# Side-chain substitutions in a minibinder against CbpM

The surface covered by the binder on the chaperone modulatory protein CbpM of Cereibacter changlensis was mostly helical, with a leucine-rich hydrophobic patch bordered by acidic and basic residues. The 75-residue minibinder lay against it through its second and third helices. All structures and outcomes described here were computed rather than measured, and real binding may differ.

Target sequence: MMDLYSNDHILTLVPGMTPERLFAFLEARLVIPTVEPTASASIQLFTPLDVARLRFLCELVDDLDLDERTLGVVMALLDKLHAARHDLRCLACAIEAEPPDVRTRIGLALTRLKS

Starting binder sequence: SNSKEAEKAAERFIDKASKLLGPETAEKFRRAVGRLKDIVKIMGGDDDDDFEEDFRVIVAIIFFIVFAYLEKQNK

The two are predicted to dock like this:
Amino acid sequence: MMDLYSNDHILTLVPGMTPERLFAFLEARLVIPTVEPTASASIQLFTPLDVARLRFLCELVDDLDLDERTLGVVMALLDKLHAARHDLRCLACAIEAEPPDVRTRIGLALTRLKS
Amino acid sequence: SNSKEAEKAAERFIDKASKLLGPETAEKFRRAVGRLKDIVKIMGGDDDDDFEEDFRVIVAIIFFIVFAYLEKQNK
Repeated sequence: MMDLYSNDHILTLVPGMTPERLFAFLEARLVIPTVEPTASASIQLFTPLDVARLRFLCELVDDLDLDERTLGVVMALLDKLHAARHDLRCLACAIEAEPPDVRTRIGLALTRLKS
Repeated sequence: SNSKEAEKAAERFIDKASKLLGPETAEKFRRAVGRLKDIVKIMGGDDDDDFEEDFRVIVAIIFFIVFAYLEKQNK
């Protein structure tokens, strides 16, 4: 089962979403969907993370009436968090590829820094 | 741990917002924090051990949202 959602699914899954609002969010690049080519067109698909972001954006607009620039800063901060998590996972994978003595030294150093 | 620290910070902030801005405004921020927590959970899955950077970013986002809301009220 794929964890990807179409535009029509978004309109059902996200309270307060309209086609016009979704278009505006996409034009502002507040969410970047996966675009999958088909024989005759490209279709936009959204991940569960994209759906959660769209719900968040709708709440910020509906409850707090925040403007597009503010939404952009908020989404940029979330993108920074996502990138930092990715970098940490990549670092962990690189450490796991090292010999055991290197991994042990790194682990001891981290324990000292966290303590 | 770090997710518990972020939750405590959000609750303390919501308590202050309720006293300063009223319970309707506090509930709006509580909903926004809830959606933010949903996003962070999806990003990290169930692995909470490395959330220290998450905590700082989460607090910064909440602070920015409050600031932007208050700035809008001055218009």

In the starting model, binder L36 and I39 in helix 2 both rested against target F56 and L78, while binder R31 formed salt bridges with target E59 and D63. From helix 3, binder V57 and I61 covered target L77, L78 and L81. Each candidate was made by substituting binder residues in the best design so far and was compared with that design.

## Candidate 1: I39Y + G44N

I39Y + G44N was predicted to bind more tightly than the starting design. In helix 2, I39 had touched target A52, R53, F56 and L78. The tyrosine gave up F56 but reached target L49 and M75 and hydrogen-bonded to R53, suggesting that a ring with a polar tip suited this mixed surface. Binder N44 made a backbone hydrogen bond to target R89, which the glycine had only grazed. Either substitution could have contributed, and both were carried forward.

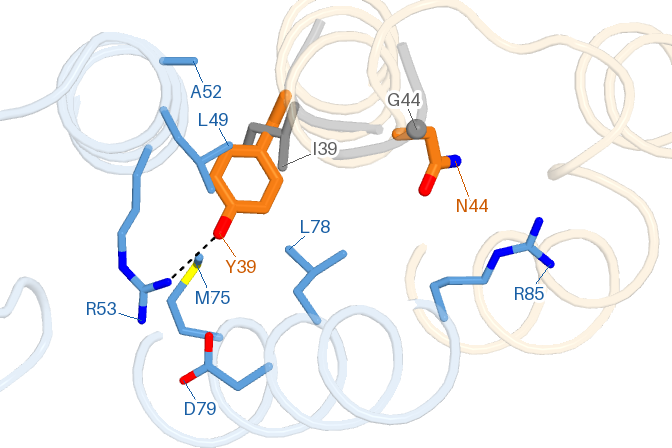
I39Y + G44N with target L49, R53, M75 and R85, showing old side chains in gray, new ones in orange and target residues in blue. Dashes in these pictures mark polar contacts in a single prediction; the text counts only contacts that most of the models share.

## Candidate 2: L36N + V57S + I61P

With L36N + V57S + I61P, the modelled interaction became far weaker, and the binder could not be placed reliably. The original side chains, spread over helices 2 and 3, had covered target F56, L77, L78 and L81. Polar replacements probably matched this hydrophobic patch poorly, and proline may have disrupted helix 3.

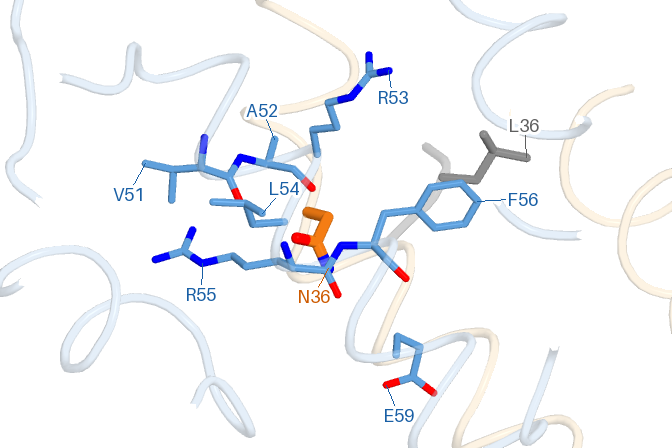
L36N, laid onto the earlier design's pose, with target A52, R55 and F56.

## Candidate 3: Y39N + F51Y

Y39N + F51Y was predicted to bind far worse. No dependable binding geometry emerged. Asparagine was probably too short and polar to replace the ring lying against target L49, M75 and L78. Binder F51 in helix 3 had made no consistent target contact, although its substitution could have affected the fold.

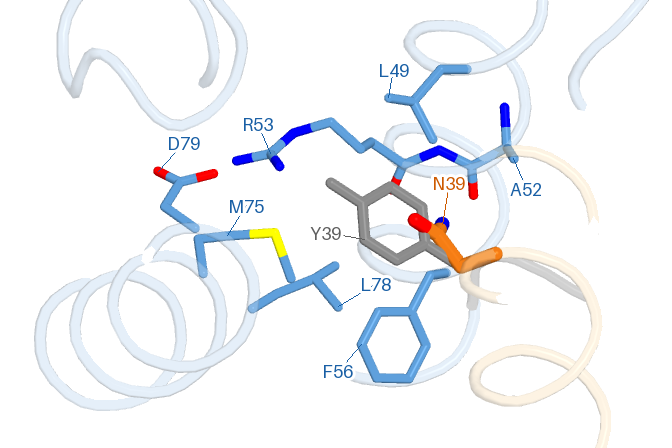
Y39N with target L49, R53, M75 and L78.

## Candidate 4: A32S + L36F

A32S + L36F greatly weakened the modelled interaction and left the binder's position uncertain. In helix 2, A32 had sat just within reach of target F56, E59, L60 and L64, while L36 had rested on target F56 and L78. A hydroxyl in largely nonpolar surroundings, a ring too bulky for the leucine's space, or both may have been responsible.

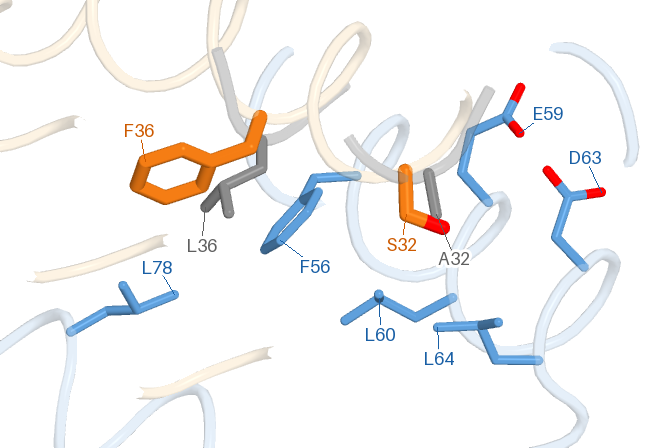
A32S + L36F with target F56, L60, L64 and L78.

## Candidate 5: K28Q + R31Y

K28Q + R31Y was predicted to bind much more weakly, with no reliable arrangement of the complex. Binder K28 had touched target D63, and binder R31 had paired with target E59 and D63. Removing both positive charges from this part of helix 2 plausibly reduced its attraction to the acidic edge of the site.

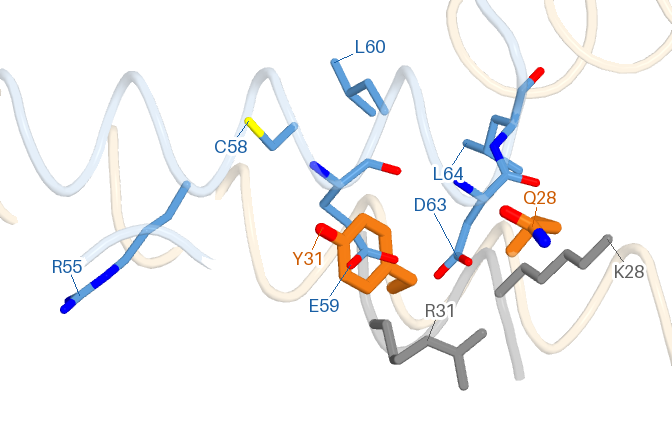
K28Q + R31Y, laid onto the earlier design's pose, with target E59, D63 and L64.

## Candidate 6: L36A + Y39L

Predicted binding was far worse for L36A + Y39L, which had no well-defined placement. Both substitutions shrank helix 2 side chains that had together covered target L49, A52, F56, M75 and L78. Thinner hydrophobic coverage was a likely cause, and leucine also lacked the hydroxyl for bonding to target R53.

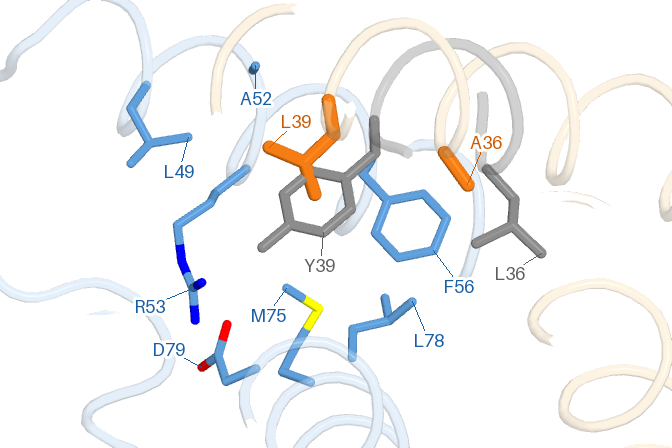
L36A + Y39L with target L49, R53, F56 and L78.

## Candidate 7: A32R + R35Y + N44W

A32R + R35Y + N44W was predicted to bind far more weakly, and its contacts could not be assigned with confidence. Along helix 2, A32 had faced target F56 and L60, R35 had lain against target R55, F56 and E59, and N44 had bonded to target R89. Tyrosine removed a positive charge near target R55, but crowding by the new side chains may have outweighed any relief.

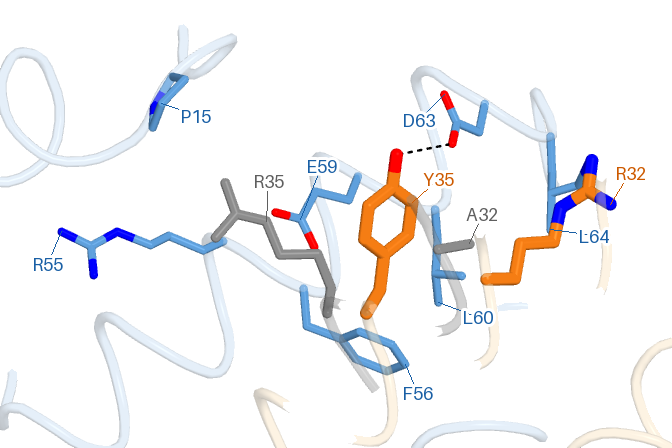
A32R + R35Y with target R55, F56, E59 and L60.

## Candidate 8: R31Q + I61V + Y69F

R31Q + I61V + Y69F left predicted binding essentially unchanged and was not retained. In helix 3, V61 still touched target L77 and L78, and F69 still touched target L64, as befitted conservative replacements. In helix 2, Q31 lost the salt bridges to target E59 and D63. Binder D50 also lost its pairing with target R85, while binder F51 gained contact with target L88. These salt bridges were apparently either dispensable or compensated for.

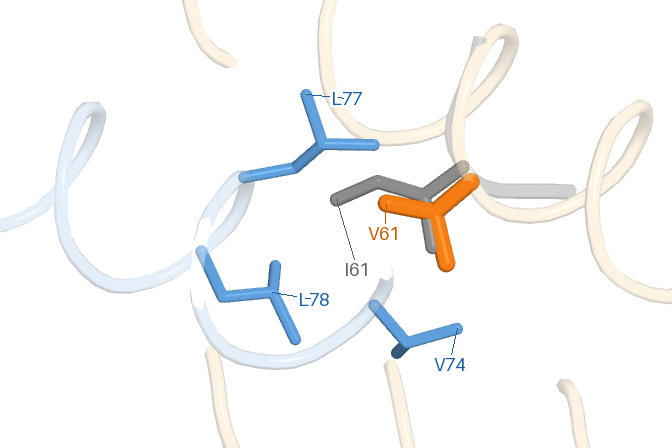
I61V with target V74, L77 and L78.

## Candidate 9: K28Y + E53D

The modelled interaction became weaker with K28Y + E53D. In helix 2, Y28 exchanged the lysine's contact with target D63 for packing against target L64 and a hydrogen bond to its backbone. In helix 3, D53 formed a salt bridge with target R85, which the glutamate had only brushed. However, binder R31 lost its salt bridges and binder F29 left target L64. Other contacts formed nearby, so the mixed changes did not clearly explain the decline.

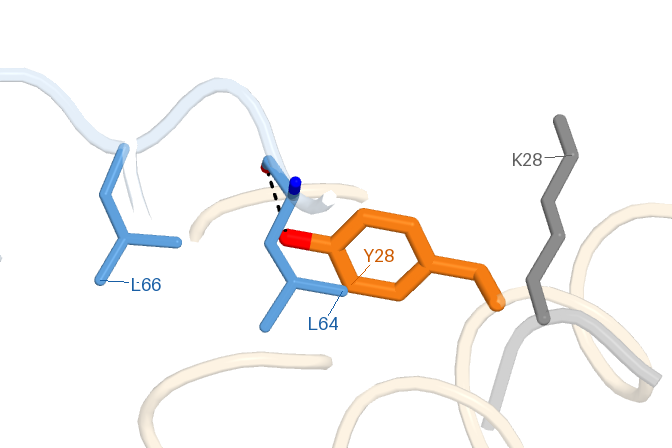
K28Y with target L64 and L66, the old binder laid onto the new pose.

## Candidate 10: L36V + Y39R

L36V + Y39R was predicted to bind much worse and yielded no trustworthy complex. Valine, shorter than leucine and less favorable in a helix, may have failed to reach target F56 and L78. Arginine replaced the ring beside target R53 with a positive charge that could have repelled it.

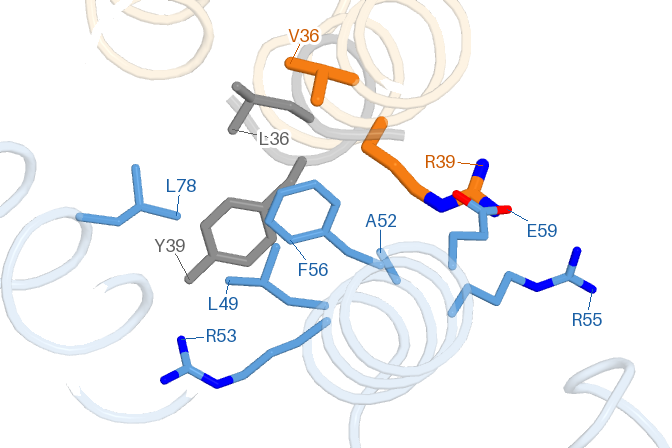
L36V + Y39R with target R53, F56 and L78.

## Candidate 11: M43Q + D50N + Y69K

M43Q + D50N + Y69K strengthened the modelled interaction. In helix 3, Y69 had rested on target L64, whereas K69 hydrogen-bonded to the backbone of target L64 and D65 and formed a salt bridge with D65. Binder N50 stayed against target R85 but lost the aspartate's salt bridges to R85 and R89. In helix 2, Q43 kept the methionine's contact with target H82 but not L81.

The lysine's fit to the acidic loop offered a plausible explanation, although it was not tested alone. All three substitutions joined I39Y + G44N in the best design so far.

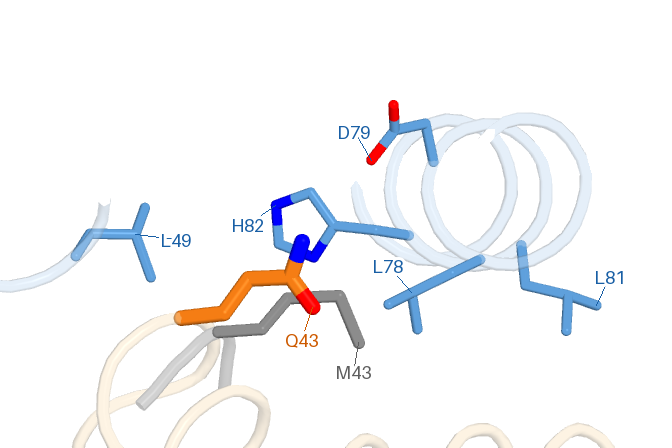
M43Q with target L49, L81 and H82.

## Candidate 12: A32F + V66I

A32F + V66I was predicted to bind far more weakly. In helix 2, F32 pressed against target F56, L60 and L64, which the alanine had scarcely reached, but the binder shifted and its R31 lost the salt bridge to target E59. In helix 3, I66 lost the valine's contact with target L64. The ring may have acted as a wedge, gaining local contacts at the expense of the overall fit.

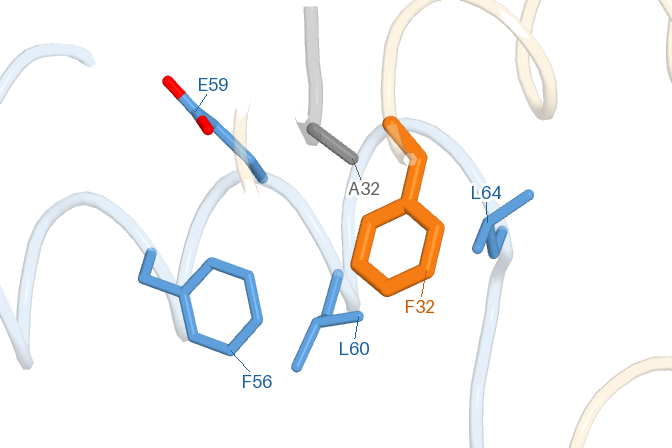
A32F with target F56, E59, L60 and L64.

## Candidate 13: D54I + I62L

D54I + I62L was predicted to bind better, and both helix 3 substitutions were carried forward. Binder D54 had touched target L81 and paired with target R85. Isoleucine gave up that salt bridge and lay against target L78, L81 and H82, while binder N50 gained a hydrogen bond to R85. Binder L62 kept the contacts with target F56 and L60 and added V74. Broader coverage of the hydrophobic patch probably outweighed the lost charge pair.

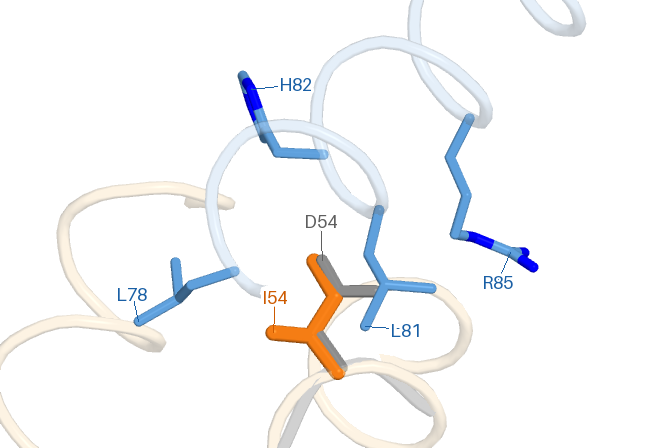
D54I with target L78, L81, H82 and R85.

## Candidate 14: Y39F + Q43L

Y39F + Q43L was predicted to bind about as well as the best design so far and was not kept. In helix 2, F39 lost the hydrogen bond to target R53 but preserved the ring's packing and added target M75. Binder L43 touched target L49 as well as H82, and binder K69 lost its salt bridge. The result suggested that the ring at position 39 mattered more than its hydroxyl, though L43 could have offset a loss.

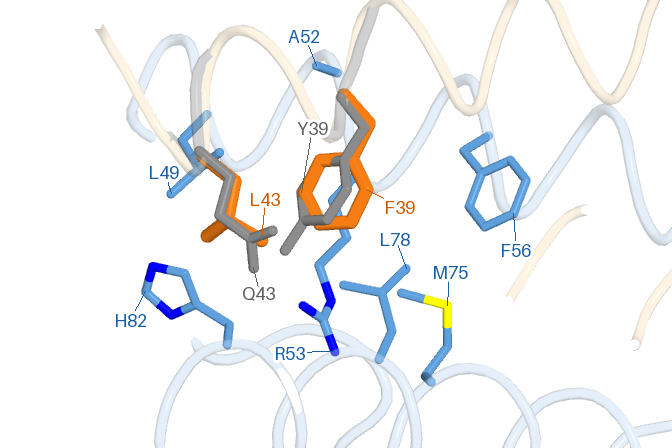
Y39F + Q43L with target L49, R53, M75 and H82.

## Candidate 15: A9L + I61V + L70A

The modelled interaction held steady with A9L + I61V + L70A, which was not adopted. Binder positions 9 (helix 1) and 70 (helix 3) had no persistent target contact before or after. The shorter V61 largely withdrew from target L77, binder I65 gained target L66, and binder K69 lost its salt bridge to target D65, with no evident net cost.

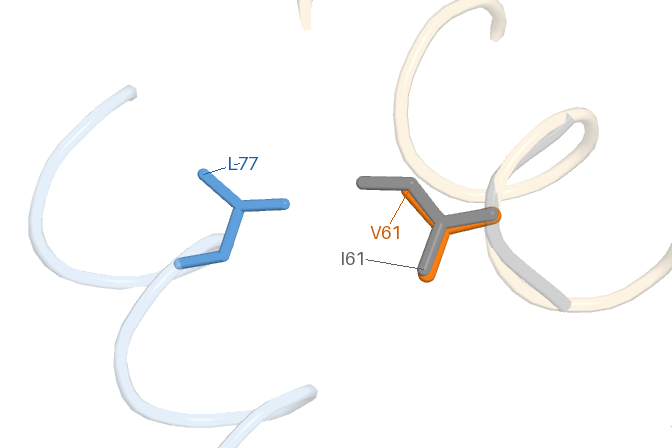
I61V with target L77.

## Candidate 16: R31Q + A32N

R31Q + A32N was predicted to bind far worse, and its position on the target was unresolved. In helix 2, R31 had paired with target E59 and D63, and A32 had nestled against target L64. Because R31Q had been tolerated in candidate 8, albeit in a different background, the larger, polar side chain at position 32 was the likelier cause.

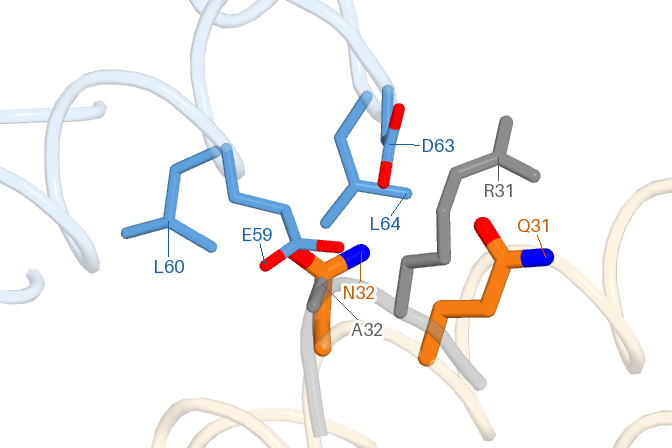
R31Q + A32N with target E59, D63 and L64.

## I39Y + M43Q + G44N + D50N + D54I + I62L + Y69K

The best design overall was candidate 13, which included the substitutions of candidates 1 and 11. It was predicted to bind far more tightly than the starting design, through a confidently modelled interface.

Final binder sequence: SNSKEAEKAAERFIDKASKLLGPETAEKFRRAVGRLKDYVKIQNGDDDDNFEEIFRVIVAILFFIVFAKLEKQNK

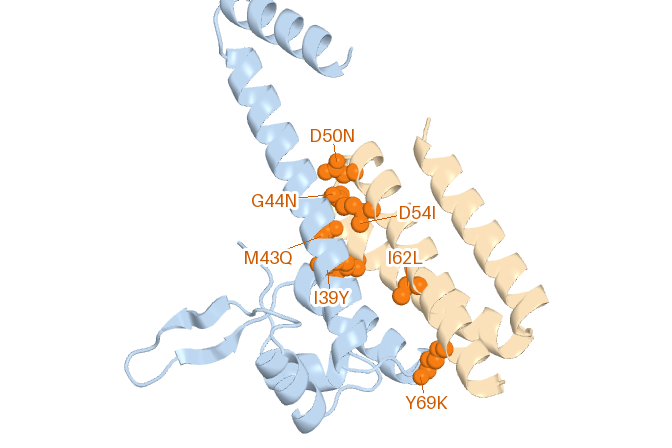
The final complex, with the target in pale blue, the binder in pale orange and side chains differing from the start as orange spheres.

The predictions favored a hydrophobic center built from both helices. On helix 2, this meant a small alanine at position 32, leucine at 36 against target F56, and an aromatic ring at 39 against target L49, A52, R53 and L78. On helix 3, aliphatic side chains at 54, 57, 58 and 62 covered target L60, V74, L77, L78 and L81, while position 61 accepted isoleucine or valine. At the edges, the favored design set binder K28, R31 and K69 against target E59, D63 and D65, and binder N50 and D47 against target R85 and R89, although individual salt bridges appeared expendable.

The predictions disfavored candidates that enlarged binder A32, replaced L36, removed the ring at 39, neutralized K28 and R31 together, or combined polar residues and a proline in the hydrophobic center. Because every candidate carried several substitutions, these preferences for individual positions remained inferences.